# A two-helix minibinder against a nucleotidyltransferase domain

The binder covers a target surface made of strands, loops and helix edges, where nonpolar side chains lie among charged groups and exposed backbone. The target is a nucleotidyltransferase domain-containing protein from Gammaproteobacteria, and the 64-residue binder meets it with a leading loop and two helices.

Target: MLRKVFQQYPEIERVKLYGSRAKGTYNERSDIDLVAYGEQINRDIIAAVLLDLDDSDIPYQIDLQNYHDLKNRNLVDHIDRVGIEIFHRSTD

Starting binder: NPPRAANLSPEERRELKLELYIPFMRRVEEIRRNYPGEEADRIIRELMRDFGEIIYELFFGEAQ

Predicted structure:
Amino acid sequence: MLRKVFQQYPEIERVKLYGSRAKGTYNERSDIDLVAYGEQINRDIIAAVLLDLDDSDIPYQIDLQNYHDLKNRNLVDHIDRVGIEIFHRSTD
Amino acid sequence: NPPRAANLSPEERRELKLELYIPFMRRVEEIRRNYPGEEADRIIRELMRDFGEIIYELFFGEAQ
């Protein structure tokens, strides 16, 4: 389900799952917090992925951020330390 | 709260389990390999606090 969406966007090289508590905000609607890696990712790519995930049958509320746009250093450190890689594009 | 995983077909539940559970367990194993035991336990507790409910629902939530 998730992998099928990410594979459609060659700009996305990796995706990690991280905890919403590290965001420092309470978001009652976000169950799954994702961060995408890739030098070519832009705002339009993020929006397109979120729309595709929303159209899927996944019953969880999903947030997606571009890793390179993150400004919260504590969040970045958390993701680097404990983030769970759920997608890795195999390009050797 | 609306039922979450109960709205998935058996095939969709299995697919999502593989997409979330396998990487989760792989990460747990990596942490145990790369950190001292007390530090690894603390990080794993963080992961379980953040994601344990979703993992549990995917495995046991179909009776909802």

All structures here are computed, and every verdict on binding is a prediction from a modelled interface rather than a measurement. Each design makes substitutions in the template, the best binder so far, and is compared with it. Substituted positions always belong to the binder.

## L to M at position 8, V to I at position 28

With these substitutions, the binder is about as likely to bind as the starting template, by the model. L8, in the leading loop, rests against target P59, and the flexible methionine also reaches target M1. Position 28, in the first helix, makes no lasting contact with either side chain. The template stays.

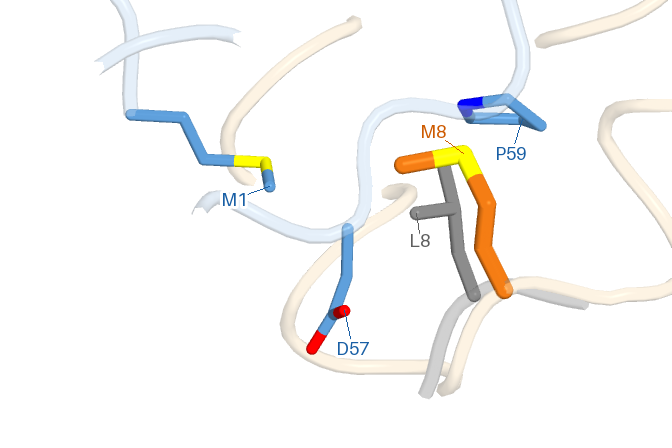
L to M at position 8 near target M1, D57 and P59, with the old side chain gray, the new one orange and target residues blue. These views use one predicted model apiece and draw its polar contacts as dashes; the text follows the consensus of the predictions, so the two can differ.

## E to D at position 19

The model finds this design no more or less likely to bind, so the template stands. From the first helix, E19 hydrogen-bonds to the backbone of target M1, L2 and R3. The shorter aspartate keeps the bonds to M1 and L2, while binder L16 loses touch with target L2.

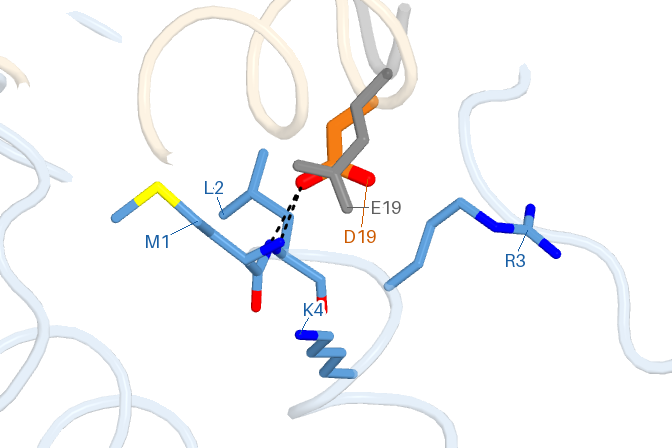
E to D at position 19, beside target M1, L2, R3 and K4.

## E to K at position 12, E to D at position 53

The predicted chance of binding holds level. E12, in the first helix, lies against target M1 and close to the like charge of target D57. Lysine turns that potential repulsion into a salt bridge, with no evident reward. Neither acid at position 53 engages the target here. Neither substitution is kept.

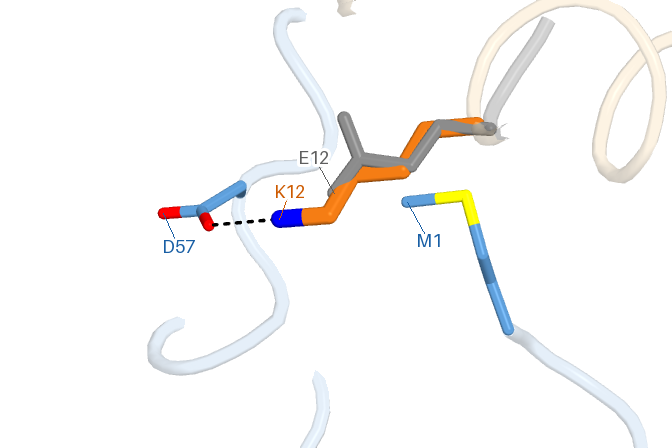
E to K at position 12, with target M1 and D57.

## L to A at position 47, D to E at position 50

This pair leaves binding about as likely, by the model, and is set aside. In the second helix, alanine gives up the leucine's nonpolar contact with target V82 and I84. Glutamate at 50 stays against target G19 and extends to R21 and H78. A loss and a gain may be cancelling.

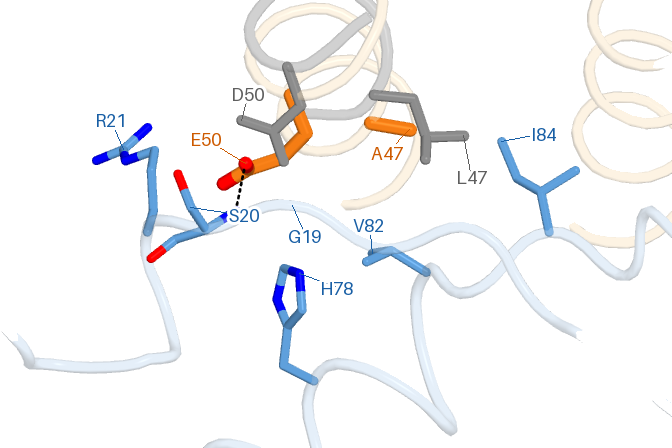
D to E at position 50 and L to A at position 47, near target G19, R21, H78, V82 and I84.

## E to K at position 12, I to V at position 44

Again the model sees no real change in the likelihood of binding, and the template remains. K12 forms its salt bridge with target D57, while position 44, in the second helix, stays off the interface. Solvent-exposed charge pairs often contribute little, which may be the case here.

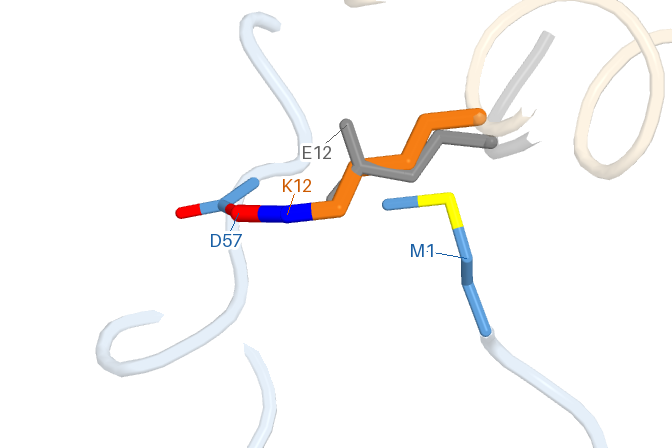
E to K at position 12, facing target M1 and D57.

## E to D at position 12

The design is as likely to bind as the template, by the model, and does not replace it. Aspartate still touches target M1 and leaves a negative charge near target D57. Position 12 appears indifferent to the sign of its charge.

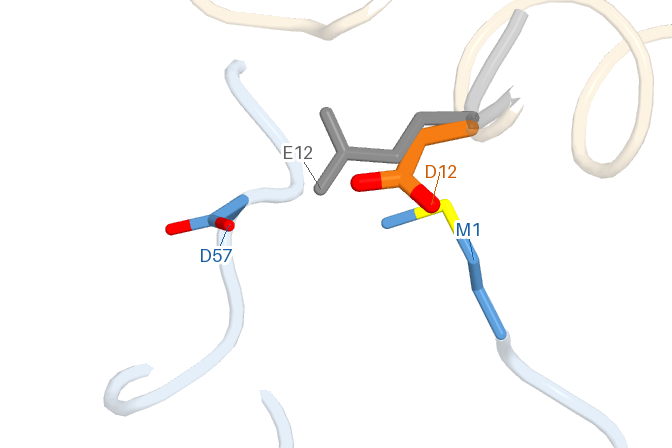
E to D at position 12, next to target M1 and D57.

## R to K at position 4, L to Y at position 47

Predicted binding is about equally likely, so nothing carries forward. In the leading loop, lysine preserves the arginine's salt bridge to target D31 and its contacts with P59 and Y60. Tyrosine covers target V82 and I84 as leucine does, adding a hydrogen bond to the V82 backbone.

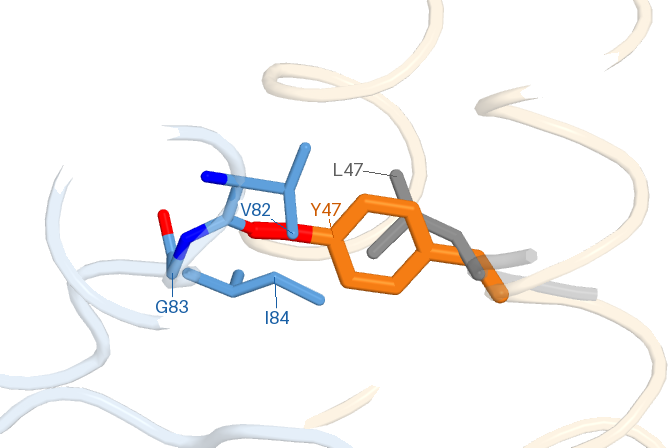
L to Y at position 47, with target V82, G83 and I84.

## K to F at position 17

This design is far more likely to bind, by the model, and becomes the template. Yet neither side chain at this first-helix position holds a contact with the target. Elsewhere, binder N7, E19 and E46 gain contact with target P59, R3 and V82, respectively, while binder R4 and R27 lose some contacts.

These shifts do not clearly explain so large a gain. Phenylalanine may steady the binder's own fold, though that is an inference.

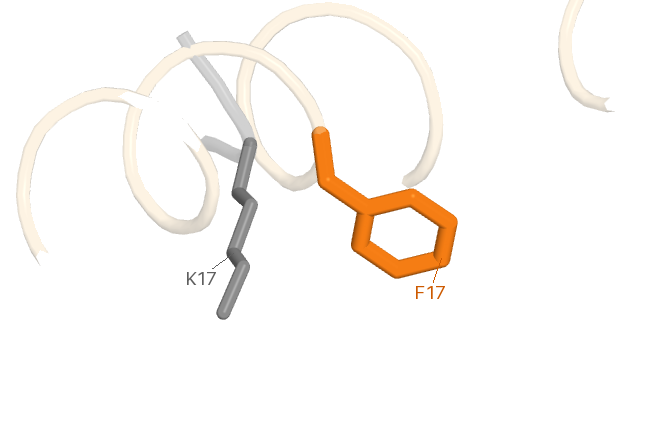
K to F at position 17, with no target residue close enough to be drawn.

## E to S at position 19, R to Q at position 49

By the model, the odds of binding barely move, and the template is retained. Serine abandons the hydrogen bonds to the backbone of target M1, L2 and R3 and only grazes I86. Glutamine, in the second helix, drops a faint contact with target R21. E19 looks well anchored, yet it proves dispensable in this combination.

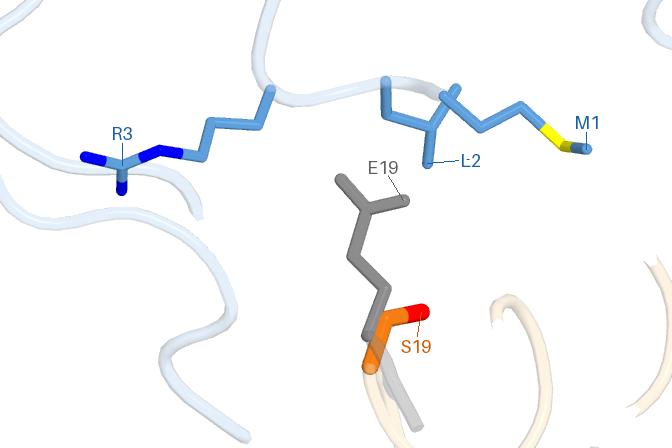
E to S at position 19, near target M1, L2 and R3.

## E to H at position 57, G to E at position 61

Together these make the binder more likely to bind, by the model, and both enter the template. Binder E57, late in the second helix, has no stable contact in the outgoing template. Histidine lies against target D31 and hydrogen-bonds to it, offering a donor where glutamate offers a like charge.

Position 61, in the following loop, stays clear of the target. The histidine is a plausible source of the gain, but it is not tested alone.

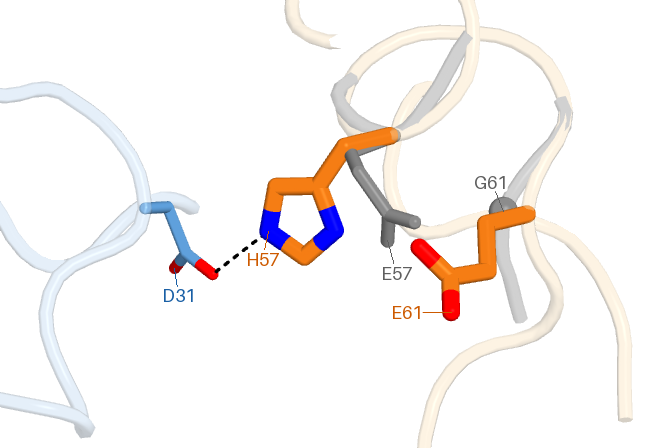
E to H at position 57 and G to E at position 61, with target D31.

## E to I at position 15, E to R at position 46

The model rates this design less likely to bind, and it is dropped. Isoleucine, in the first helix, still touches target M1 but cannot hydrogen-bond to its backbone as E15 does. Arginine, in the second helix, keeps contact with target H78 and V82 but forfeits the salt bridge to R81, although binder E39 picks one up. Either substitution could be responsible.

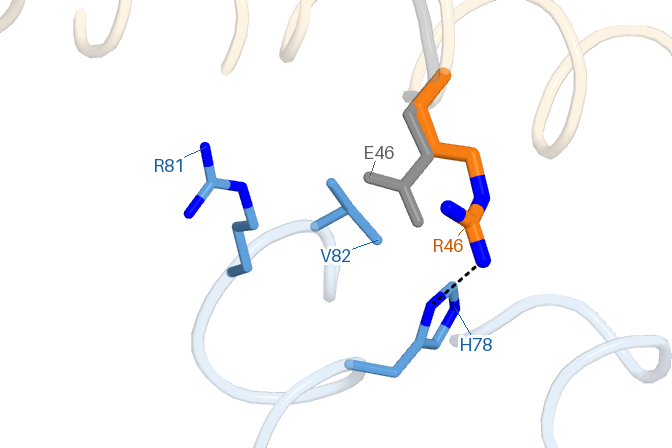
E to R at position 46, among target H78, R81 and V82.

## N to L at position 7, E to D at position 53

Binding becomes more likely, by the model, and this design takes over as template. Leucine replaces asparagine against target P59, a nonpolar partner for a nonpolar ring. Position 53 by now forms a salt bridge with target R21, which aspartate preserves, and binder D50 regains a hydrogen bond to the target G19 backbone. The two substitutions share the credit.

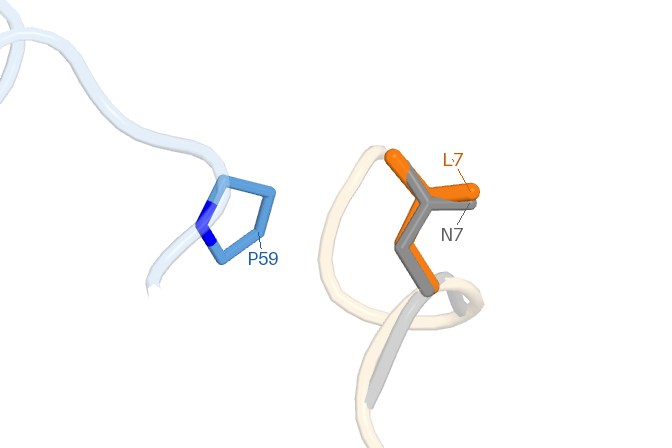
N to L at position 7, against target P59.

## L to V at position 47, D to Y at position 50

The design comes out about as likely to bind, by the model, leaving the template in place. Valine maintains contact with target V82 and I84. Tyrosine trades the aspartate's hydrogen bonds with target G19 and H78 for bonds to the L17 and V82 backbone, and spreads over Y18 and I84. The wider footprint brings no predicted advantage.

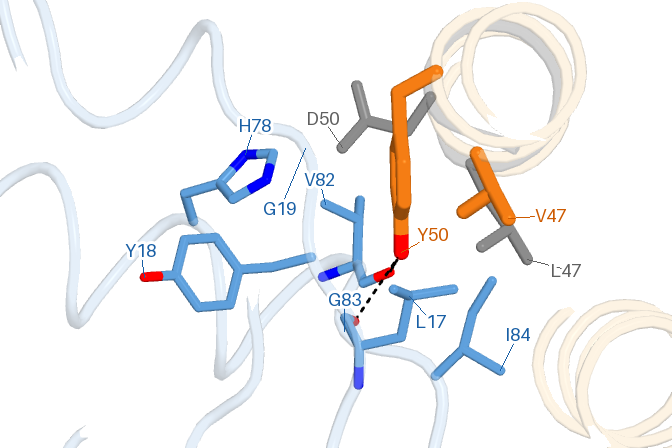
D to Y at position 50 and L to V at position 47, with target L17, Y18, G19, H78, V82 and I84.

## R to N at position 27, L to K at position 58

This pair is far less likely to bind, by the model, and is discarded. Asparagine moves a first-helix hydrogen bond from the backbone of target R81 to that of G83. L58 nestles against target D31, I32 and Y60. Lysine gains a salt bridge to D31 but loses I32, and binder H57 lets go of D31. A charge may be costly in this partly nonpolar site, though position 27 could also contribute.

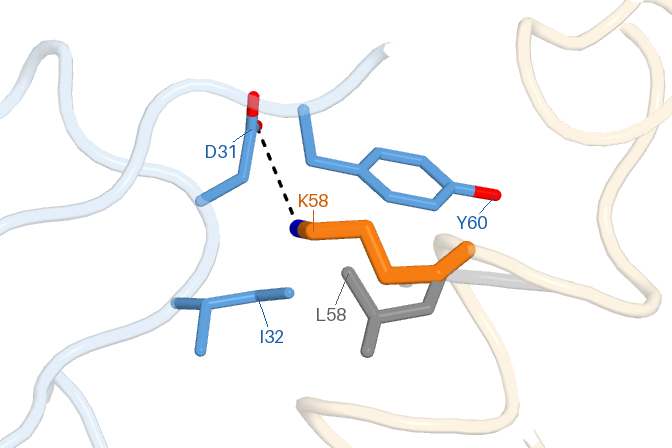
L to K at position 58, beside target D31, I32 and Y60.

## P to V at position 23, D to W at position 50

The modelled likelihood of binding falls sharply, so the template stays. P23, in the first helix, sits against target E85 and I86, whereas valine meets I84 and I86. Tryptophan covers target L17, Y18, G19 and I84 without the aspartate's hydrogen bonds, and binder E15 detaches from target M1. Since tyrosine is tolerated at 50 alongside V47, bulk alone is an uncertain explanation.

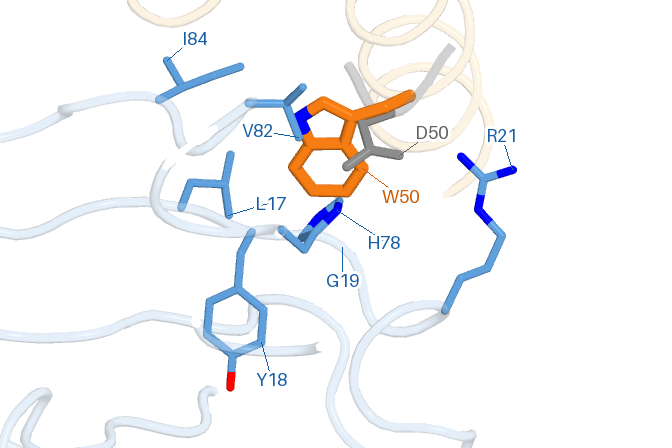
D to W at position 50, near target L17, Y18, G19, H78 and I84.

## R to S at position 4, F to V at position 59

Here the binder is much less likely to bind, by the model, and neither substitution survives. Serine loses the salt bridge to target D31 and the contact with Y60, and binder H57 loses its hydrogen bond to D31. Binder F59 only brushes target Y60, but shrinking it to valine might also loosen the fold. The earlier tolerance of lysine fits a preference for positive charge at position 4.

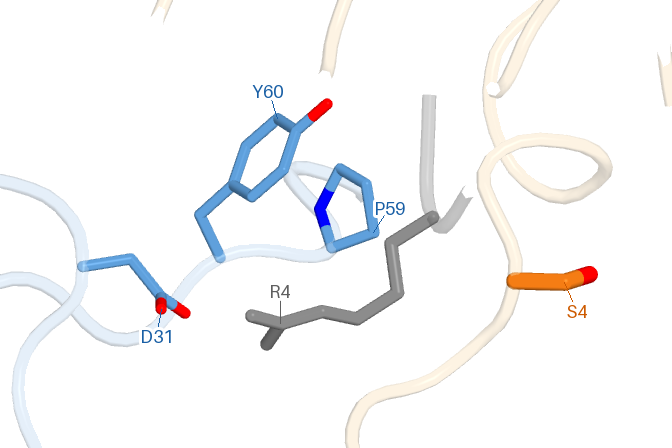
R to S at position 4, with target D31, P59 and Y60.

## E to Q at position 15, P to S at position 23

By the model, binding is less likely, and the template is kept. Glutamine loses hold of target M1, as does the hydrogen bond from binder E19. Serine stays against target I86 and hydrogen-bonds to the E85 backbone, but that does not rescue the pair.

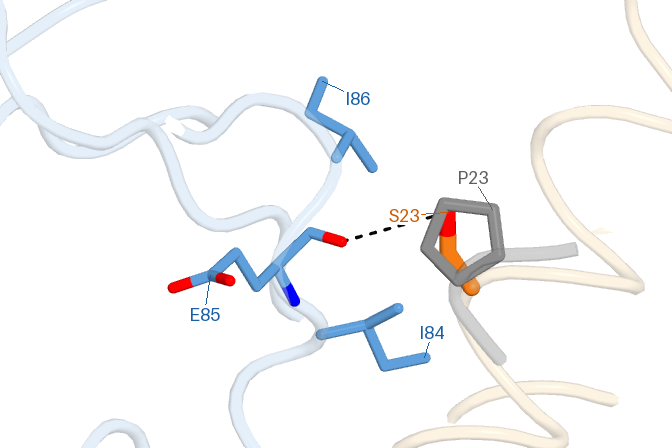
P to S at position 23, beside target I84, E85 and I86.

## P to Y at position 23

This single substitution makes binding far less likely, by the model, and is rejected. Tyrosine keeps target I86 but loses E85, and binder E15 again separates from target M1. Valine and serine also accompany losses, so size is unlikely to be the whole cause. Proline may shape the first helix so that it meets both target patches.

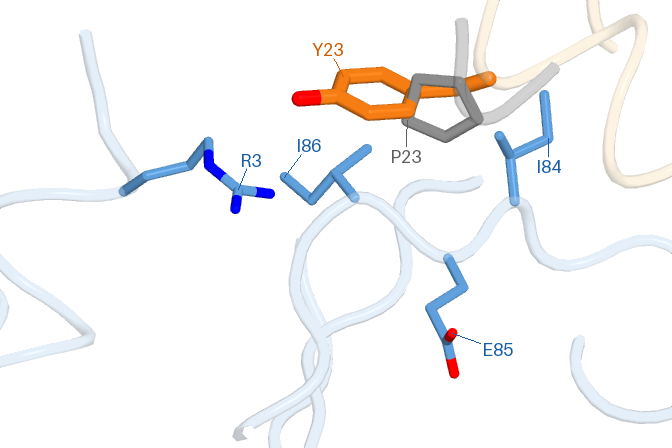
P to Y at position 23, with target R3, I84, E85 and I86.

## F to Q at position 24, R to Y at position 26

The model judges this design less likely to bind, so the template holds. Glutamine still touches target I84 but is a polar replacement for an aromatic ring, and binder L47 loses its own contact with I84. Position 26 makes no persistent contact either way. A weakened nonpolar cluster is a reasonable, unconfirmed explanation.

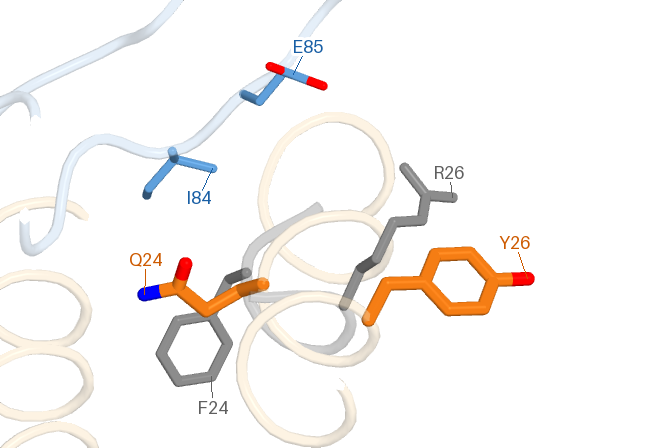
F to Q at position 24 and R to Y at position 26, near target I84 and E85.

## The resulting binder

The best design carries N to L at position 7, K to F at position 17, E to D at position 53, E to H at position 57 and G to E at position 61. By the model, it is far more likely to bind than the starting binder, and its interface is predicted with confidence.

Final binder: NPPRAALLSPEERRELFLELYIPFMRRVEEIRRNYPGEEADRIIRELMRDFGDIIYHLFFEEAQ

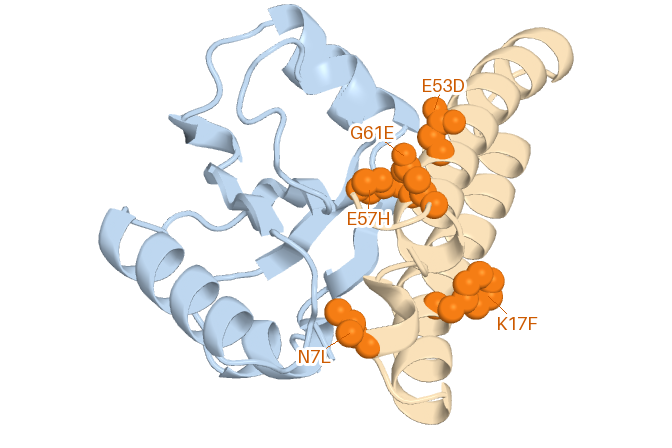
The whole final complex, with the target pale blue, the binder pale orange and side chains that differ from the start as orange spheres.

## What this target wants

The predictions favor nonpolar binder side chains at 7 against target P59, at 24 against I84 and at 58 against I32 and Y60. Around target D31, they favor a positive charge at binder position 4 and histidine at 57. Acids suit binder positions 15, 46 and 53, facing the target's M1 backbone, R81 and R21. Most of these preferences come from paired substitutions and remain tentative.

The clearest single-position evidence favors phenylalanine at binder position 17, away from the interface, and keeping proline at 23. Positions 12, 19 and 47 tolerate variety, and 50 accepts glutamate or tyrosine alongside a smaller residue at 47. The predictions argue against replacing P23, putting polar groups at 24 or 58, removing the charge at 4, or assuming that an added salt bridge or a wider footprint must help.